# Designing a minibinder against NADH:ubiquinone oxidoreductase intermediate-associated protein 30 domain-containing protein

Target sequence, from Alphaproteobacteria: MIRLLFCFIYLFISSSYSMALDFKMLKDENWSFFSDQVMGGKSTGTIEFLSSEKNYIRMSGNVSTENNGGFIQFRHRIKNKVNGNVSKIIIDAKGNNEYYYIHIRTRGTILPWQYYSKKFYATDTWTSVEINLSDFKRSSAFLRDKIKPSSIKSIAIVAFGKNHEAMIEISKITII

Starting minibinder sequence: DEAAAFKNFLDFMEASGELTRSMYPYYRAARRKVEEVEKKNGGRLTAADEIEIERLLAAVMRLGFKPFDPFF

Predicted structure:
């Protein structure tokens, strides 16, 4: 009886760790590219769905702070509720030796400048970047201090904050 | 300087032509608060000011202010 109980508990714990986002080669409606042009900025860029040894999304462009701009980003809208027991985001990334940001939006992030943010470095080789959800910082005092995982509605990769070239490739996003 | 950012956003909202009758009390309250901060504090926001302004603006969004559908 006790051994069967441990098996059930173990299976539950294992299933709680198994959430991953798979990228397809084809563009779909859950992915969106945005630039500061939506607010009159001058940044340019695009995303591409590519395949080689693995499938990945490439964002490339030029970030300009002109006209109070300074970003390009791509965002995945999460249609299914995220498991409340997750605590980490893991991103398999390759970039151009620059800093990037992960932005998470939730049901409580309503205004355009409301998000949770964490900075990360993207080297020129494929690397797994692991970030605790508790290490994300809210963009305003209006928001909850910590991300509630079940409230997550989107994840974005952002090039931001200075004039620079952006080039980042993402092959996998895992929330565990 | 922080108050100036909210003032610019309020100016955008008014200029959009998308403010409805139900939104207007929240919009006006937010504008009054921003103007109060500029007058008294030289545009420096306290955390309490930021929370109040953002709560009022969120009410405008929840009432359907559409130019802000997820482009930010």
């Amino acid at each position: 009886m006790i051994r069967l109980l441990f098996c059930f508990i173990y299976l539950f714990i294992s299933s709680s760790y198994s959430m991953a986002l798979d990228f397809k080669m084809l563009k779909d409606e859950n992915w969106s590219f945005f630039s500061d042009q939506v607010m009159g900025g001058k940044s340019t860029g695009t995303i591409e769905f590519l395949s080689s040894e693995k499938n990945y999304i490439r964002m490339s462009g030029n970030v300009s702070t002109e006209n109070n701009g300074g970003f390009i980003q791509f965002r995945h809208r999460i249609k299914n509720k995220v498991n409340g027991n997750v605590s980490k985001i893991i991103i398999d990334a390759k970039g151009n030796n620059e800093y990037y940001y992960i932005h998470i939006r939730t049901r409580g992030t309503i205004l355009p400048w409301q998000y949770y943010s964490k900075k990360f470095y993207a080297t020129d080789t494929w690397t797994s970047v692991e970030i605790n959800l508790s290490d994300f910082k809210r963009s305003s005092a209006f928001l909850r201090d910590k991300i509630k995982p079940s409230s997550i509605k989107s994840i974005a990769i952002v090039a931001f904050g200075k004039n620079h070239e952006a080039m980042i490739e993402i092959s996998k996003i895992t929330i565990i | 300087d922080e108050a100036a950012a909210f003032k610019n956003f309020l100016d955008f909202m008014e200029a959009s032509g998308e403010l409805t009758r139900s939104m207007y009390p929240y919009y006006r309250a937010a504008r009054r608060k921003v103007e109060e901060v500029e007058k008294k504090n030289g545009g420096r926001l306290t955390a309490a000011d930021e929370i109040e302004i953002e709560r009022l603006l969120a009410a405008v969004m929840r009432l359907g202010f559409k130019p802000f559908d997820p482009f930010f």

The structures and binding effects described here may be plausible, but all are computed predictions, not measurements.

## Trial 1: p.Glu54Leu

Binder Glu54, in helix 3, becomes leucine. The starting design has no reliable placement on the target, so the glutamate has no assignable partners. The change is predicted to be deleterious and is dropped. The variant cannot be placed either, leaving no structural explanation.

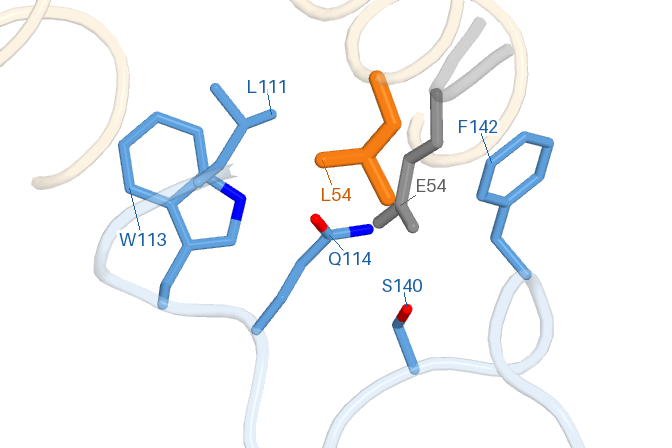
The p.Glu54Leu change, with the old side chain gray, the new one orange, and target Leu111, Trp113, Gln114, Ser140 and Phe142 blue. Each close-up shows one of several predicted models, with close polar atoms joined by dashes; the discussion ignores those that don't recur across predictions.

## Trial 2: p.Pro67Arg

Arginine replaces binder Pro67 in helix 4, whose contacts are likewise unknown. Predicted affinity increases, and this becomes the working design. The binder now settles onto the target, although Arg67 makes no lasting contact with it. The effect may be indirect, perhaps because removing proline frees the local backbone.

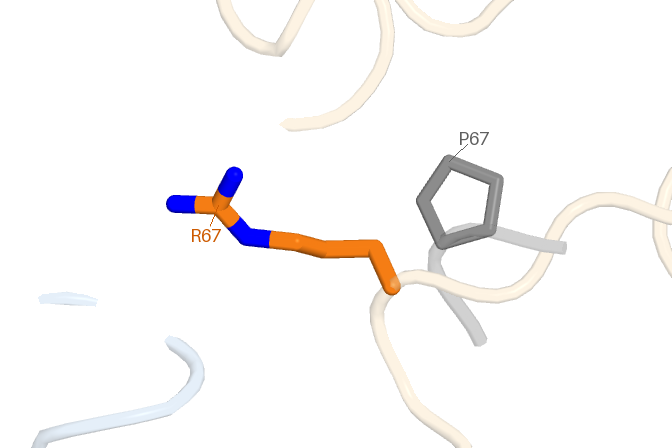
The p.Pro67Arg change, with no target residue near enough to draw.

## Trial 3: p.Ala47Val + p.Glu54Phe

Both changes fall in helix 3. Binder Ala47 only grazes target Ala141, whereas binder Glu54 lies against target Leu111, Trp113 and Phe142 and hydrogen-bonds to Trp113, Gln114 and Ser140. The pair is expected to hurt badly and is discarded. No dependable binding mode remains. Phenylalanine cannot supply the glutamate's hydrogen bonds, a likely cause, though the valine may contribute.

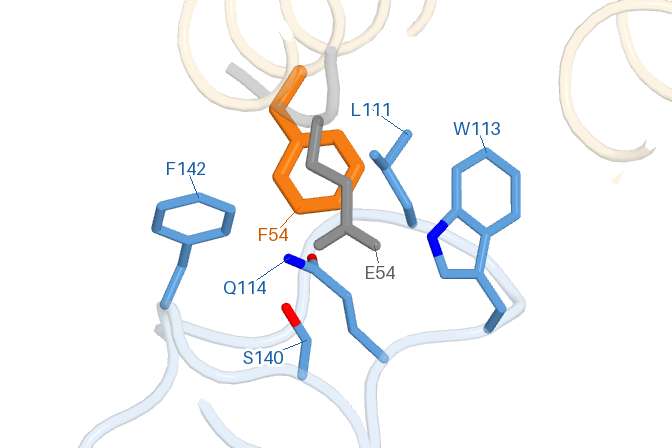
The p.Glu54Phe change among target Leu111, Trp113, Gln114, Ser140 and Phe142.

## Trial 4: p.Phe71Leu + p.Phe72Leu

The binder's last two residues become leucines. Its Phe71, in helix 4, touches target Phe34, Val38, Met39, Phe71, Arg105 and Pro112. Its Phe72, in the tail, meets target Arg105, Ile110, Leu111 and Pro112, with backbone hydrogen bonds to Arg75 and Arg77.

The variant is superior by the score, and both changes are kept. Binder Leu71 rests on target Phe34, Val38 and Pro112, its backbone bonding to Arg75. Binder Leu72 covers target Ile110 and Leu111, its backbone bonding to Lys153. Smaller hydrophobic side chains may fit this surface more comfortably, but neither change can be credited alone.

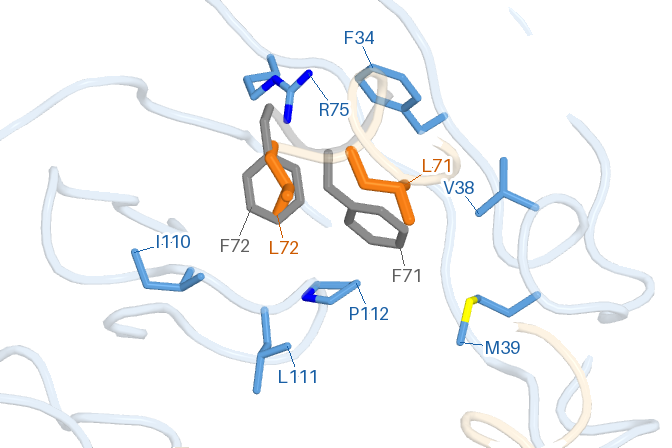
The p.Phe71Leu + p.Phe72Leu changes with target Phe34, Val38, Met39, Arg75, Ile110, Leu111 and Pro112.

## Trial 5: p.Glu54Gln

An amide replaces the carboxylate of binder Glu54, which hydrogen-bonds to target Trp113, Gln114 and Ser140. Predicted affinity decreases sharply, so glutamate stays. The variant has no trustworthy position on the target. Glutamine is nearly the same size, which suggests that the site depends on the charge, or on having both oxygens available as acceptors.

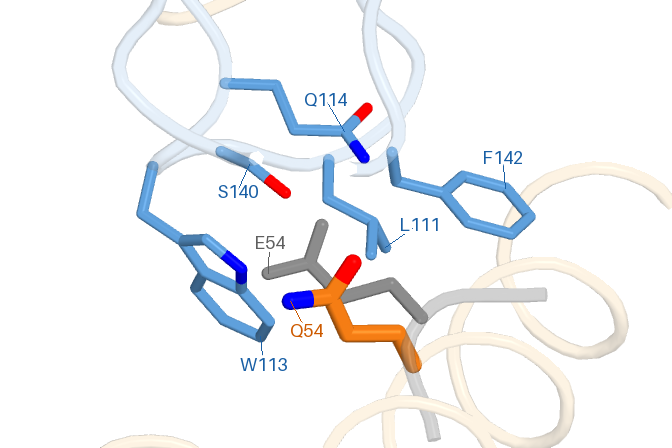
The p.Glu54Gln change beside target Leu111, Trp113, Gln114, Ser140 and Phe142.

## Trial 6: p.Ile51Val

Binder Ile51, in helix 3, sits against target Ala141. Shortening it to valine is predicted to be neutral, and the working design keeps isoleucine. Valine reaches the same alanine, so the extra carbon appears to add little.

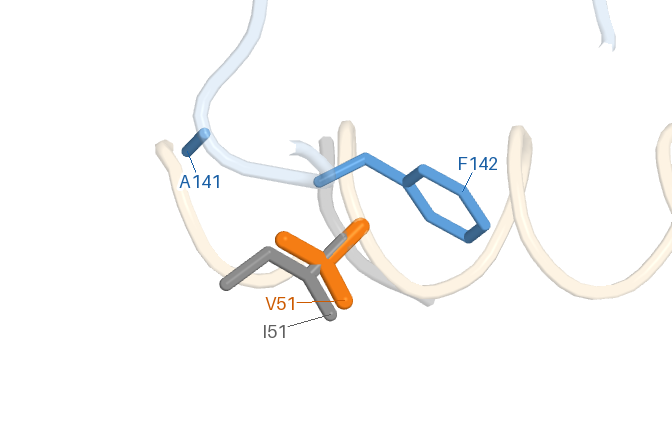
The p.Ile51Val change near target Ala141 and Phe142.

## Trial 7: p.Asp69Gly

Glycine replaces binder Asp69, a helix 4 residue without a consistent target partner. The result is inferior by the score and is set aside. Glycine has no partner either, but neighbouring binder Phe68 loses its contact with target Met39. Added backbone flexibility may loosen the helix that presents that ring.

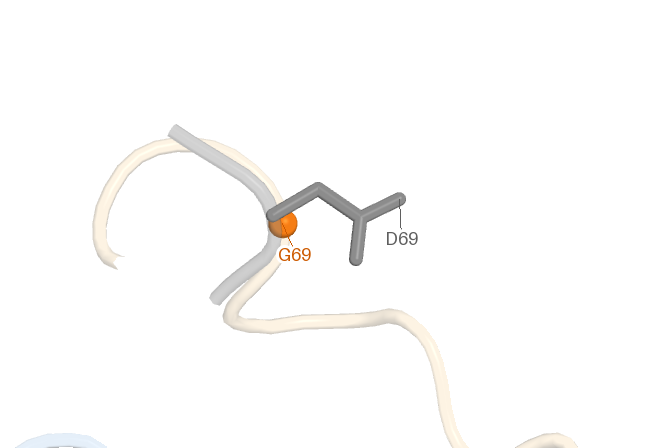
The p.Asp69Gly change, with no target residue within drawing range.

## Trial 8: p.Leu71Phe + p.Leu72Gln

Binder Leu71, lying on target Phe34, Val38 and Pro112, reverts to phenylalanine, while binder Leu72, on target Ile110 and Leu111, turns polar. Together these are predicted to be deleterious, and the leucines remain. The restored ring touches target Met39, Phe71 and Pro112, while the glutamine makes only a backbone hydrogen bond to target Arg75. Lost hydrophobic contact at the tail could be responsible, although the two effects cannot be separated.

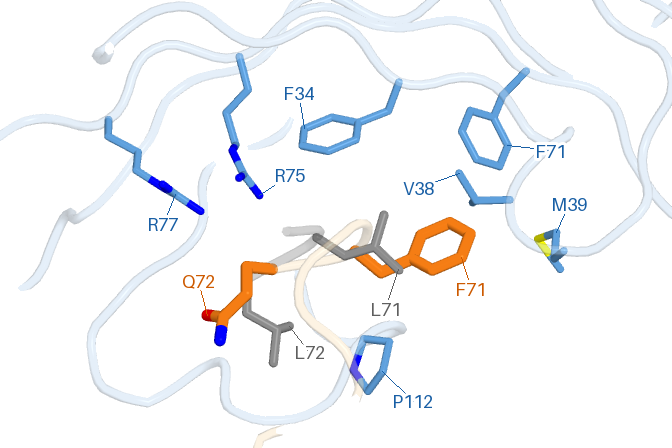
The p.Leu71Phe + p.Leu72Gln changes with target Phe34, Val38, Met39, Phe71, Arg75, Arg77 and Pro112.

## Trial 9: p.Phe6Met + p.Glu50Tyr

Binder Phe6, in helix 1, leans on target Trp113, and binder Glu50, in helix 3, on target Ser140. With methionine and tyrosine in their places, predicted affinity decreases, and neither is retained. Met6 still meets the tryptophan, but Tyr50 has no stable contact. Elsewhere, binder Phe12 picks up target Val38 and Gly40, and binder Leu71 picks up target Phe71. These gains apparently fail to offset losing the ring at position 6, the serine contact, or both.

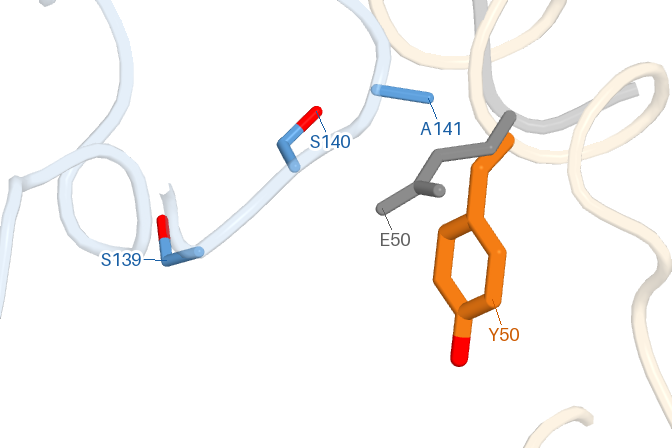
The p.Glu50Tyr change next to target Ser139, Ser140 and Ala141.

## Trial 10: p.Glu54Thr

Binder Glu54, the hydrogen-bond partner of target Trp113, Gln114 and Ser140, becomes threonine. This is expected to hurt and is not adopted. Threonine still touches target Leu111 and Phe142 but makes none of those bonds, again pointing to a need for the carboxylate.

Other contacts shift too. Binder Glu50 gains a hydrogen bond to target Ser140 and contact with Ala141, and binder Pro70 reaches target Val38, while binder Ile51 and Met61 lose target Ala141 and Ile110, respectively. Why threonine costs less than glutamine is unclear.

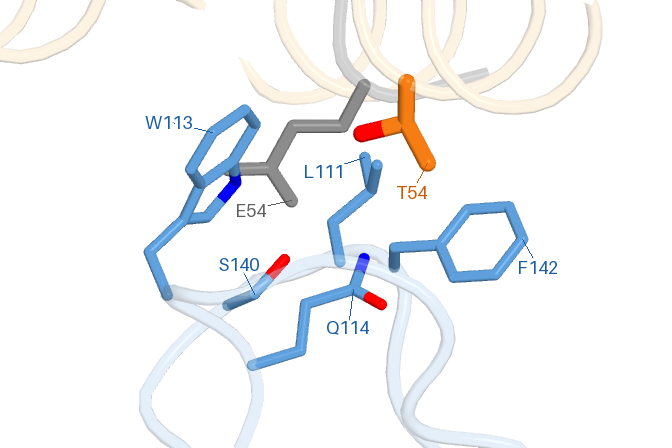
The p.Glu54Thr change amid target Leu111, Trp113, Gln114, Ser140 and Phe142.

## Trial 11: p.Phe9Glu

Glutamate replaces binder Phe9, whose ring extends from helix 1 onto target Met39, Pro112 and Trp113. The change is predicted to be strongly deleterious and is rejected. The complex can no longer be modelled with confidence, probably because a charged group is a poor substitute for a ring on this nonpolar patch.

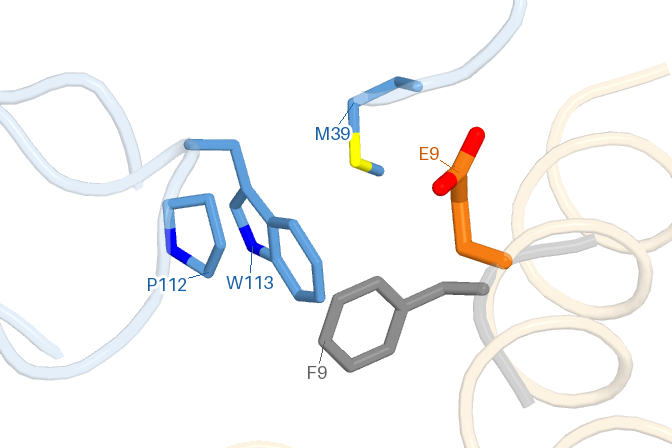
The p.Phe9Glu variant laid onto the earlier design's pose, with target Met39, Pro112 and Trp113.

## Trial 12: p.Leu57Tyr

Binder Leu57, in helix 3, nestles against target Leu111 and Trp113. Tyrosine here is far inferior by the score, so leucine stays. No convincing docked arrangement emerges. The space may be too tight for the ring or too hydrophobic for its hydroxyl.

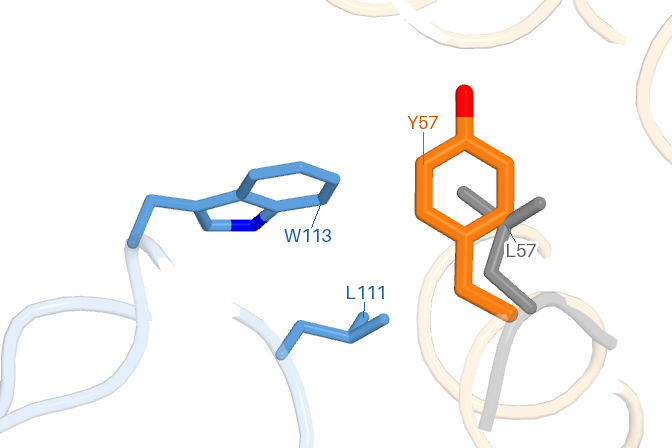
The p.Leu57Tyr variant superimposed on the earlier design's pose, with target Leu111 and Trp113.

## Trial 13: p.Phe9Tyr

A hydroxyl is added to binder Phe9, which contacts target Met39, Pro112 and Trp113. Predicted affinity increases greatly, and the change enters the working design. Tyr9 keeps the same partners. Binder Asn8, Phe68 and Pro70 gain contacts with target Asn68, Trp113 and Val38, respectively, while binder Glu54 stops packing against that tryptophan but keeps its hydrogen bond.

No bond from the hydroxyl to the target appears, so its role is uncertain. It may subtly reseat the binder while the ring preserves the hydrophobic contact.

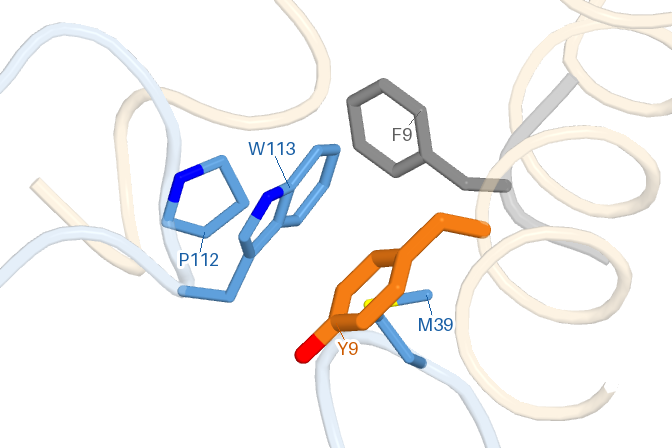
The p.Phe9Tyr change against target Met39, Pro112 and Trp113.

## Trial 14: p.Met61Phe

Binder Met61, in helix 3, lies across target Ile110 and Leu111. Phenylalanine in its place is expected to hurt, and methionine is kept. The ring meets target Leu111 and Pro112, while binder Tyr9 loses that proline and binder Asn8 loses target Asn68. The stiffer, bulkier side chain may nudge helix 1 out of position.

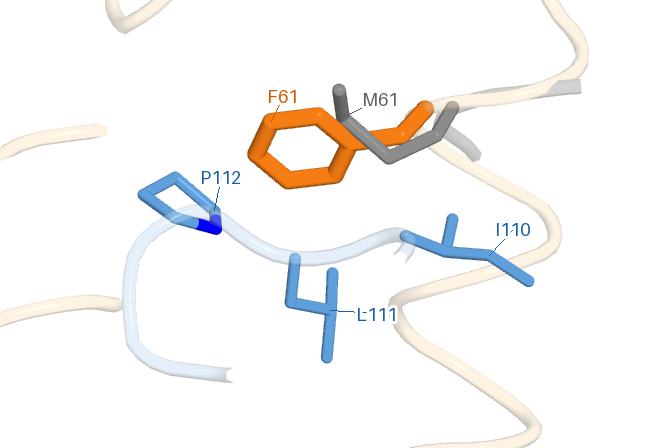
The p.Met61Phe change alongside target Ile110, Leu111 and Pro112.

## Trial 15: p.Lys33Arg

Arginine replaces binder Lys33, in helix 2, which has no persistent contact with the target. The change is predicted to be neutral and is not carried forward. Arginine keeps the charge and also stays off the interface, which probably explains the result.

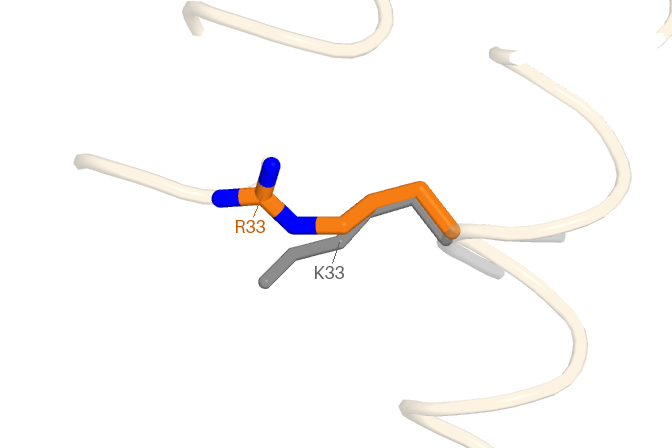
The p.Lys33Arg change, with no target residue close enough to show.

## The final design and what the target wants

The best design is the one from trial 13, carrying p.Phe9Tyr + p.Pro67Arg + p.Phe71Leu + p.Phe72Leu. It is far superior to the start by the score, and its interface is confidently predicted.

Final sequence: DEAAAFKNYLDFMEASGELTRSMYPYYRAARRKVEEVEKKNGGRLTAADEIEIERLLAAVMRLGFKRFDPLL

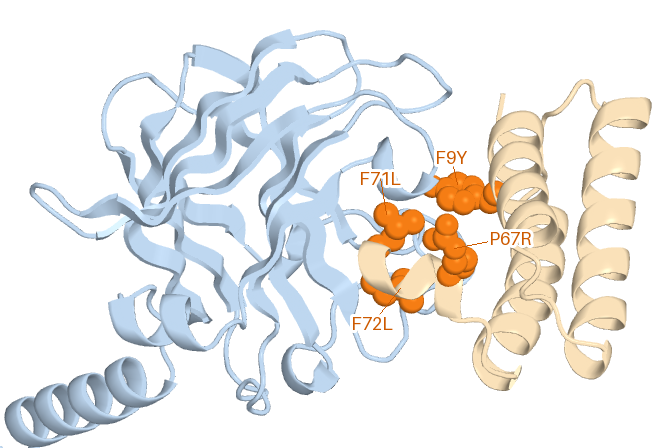
The final complex, with the target pale blue, the binder pale orange and the side chains that differ from the start as orange spheres.

The predictions favor a binder that surrounds the target's Ile110–Trp113 loop with hydrophobic side chains, anchored by a glutamate at binder position 54 that hydrogen-bonds to target Trp113, Gln114 and Ser140. Binder position 9 calls for an aromatic ring over target Met39, Pro112 and Trp113, with tyrosine the best of those tried. Binder Leu57 and Met61 supply aliphatic contact with the loop, and binder Phe6 and Phe68 add rings against target Trp113.

At the binder's tail, the predictions prefer paired leucines at 71 and 72, spanning target Phe34, Val38, Met39, Leu111 and Pro112, with nearby binder backbone hydrogen-bonding to target Arg75. They also favor arginine over proline at binder position 67 and aspartate over glycine at 69, possibly for the sake of helix 4's shape. Conservative changes at 33 and 51 make little predicted difference. The changes to avoid in the binder, by these predictions, are removing the carboxylate at 54, putting an acidic side chain at 9, and introducing bulky rings at 57 or 61.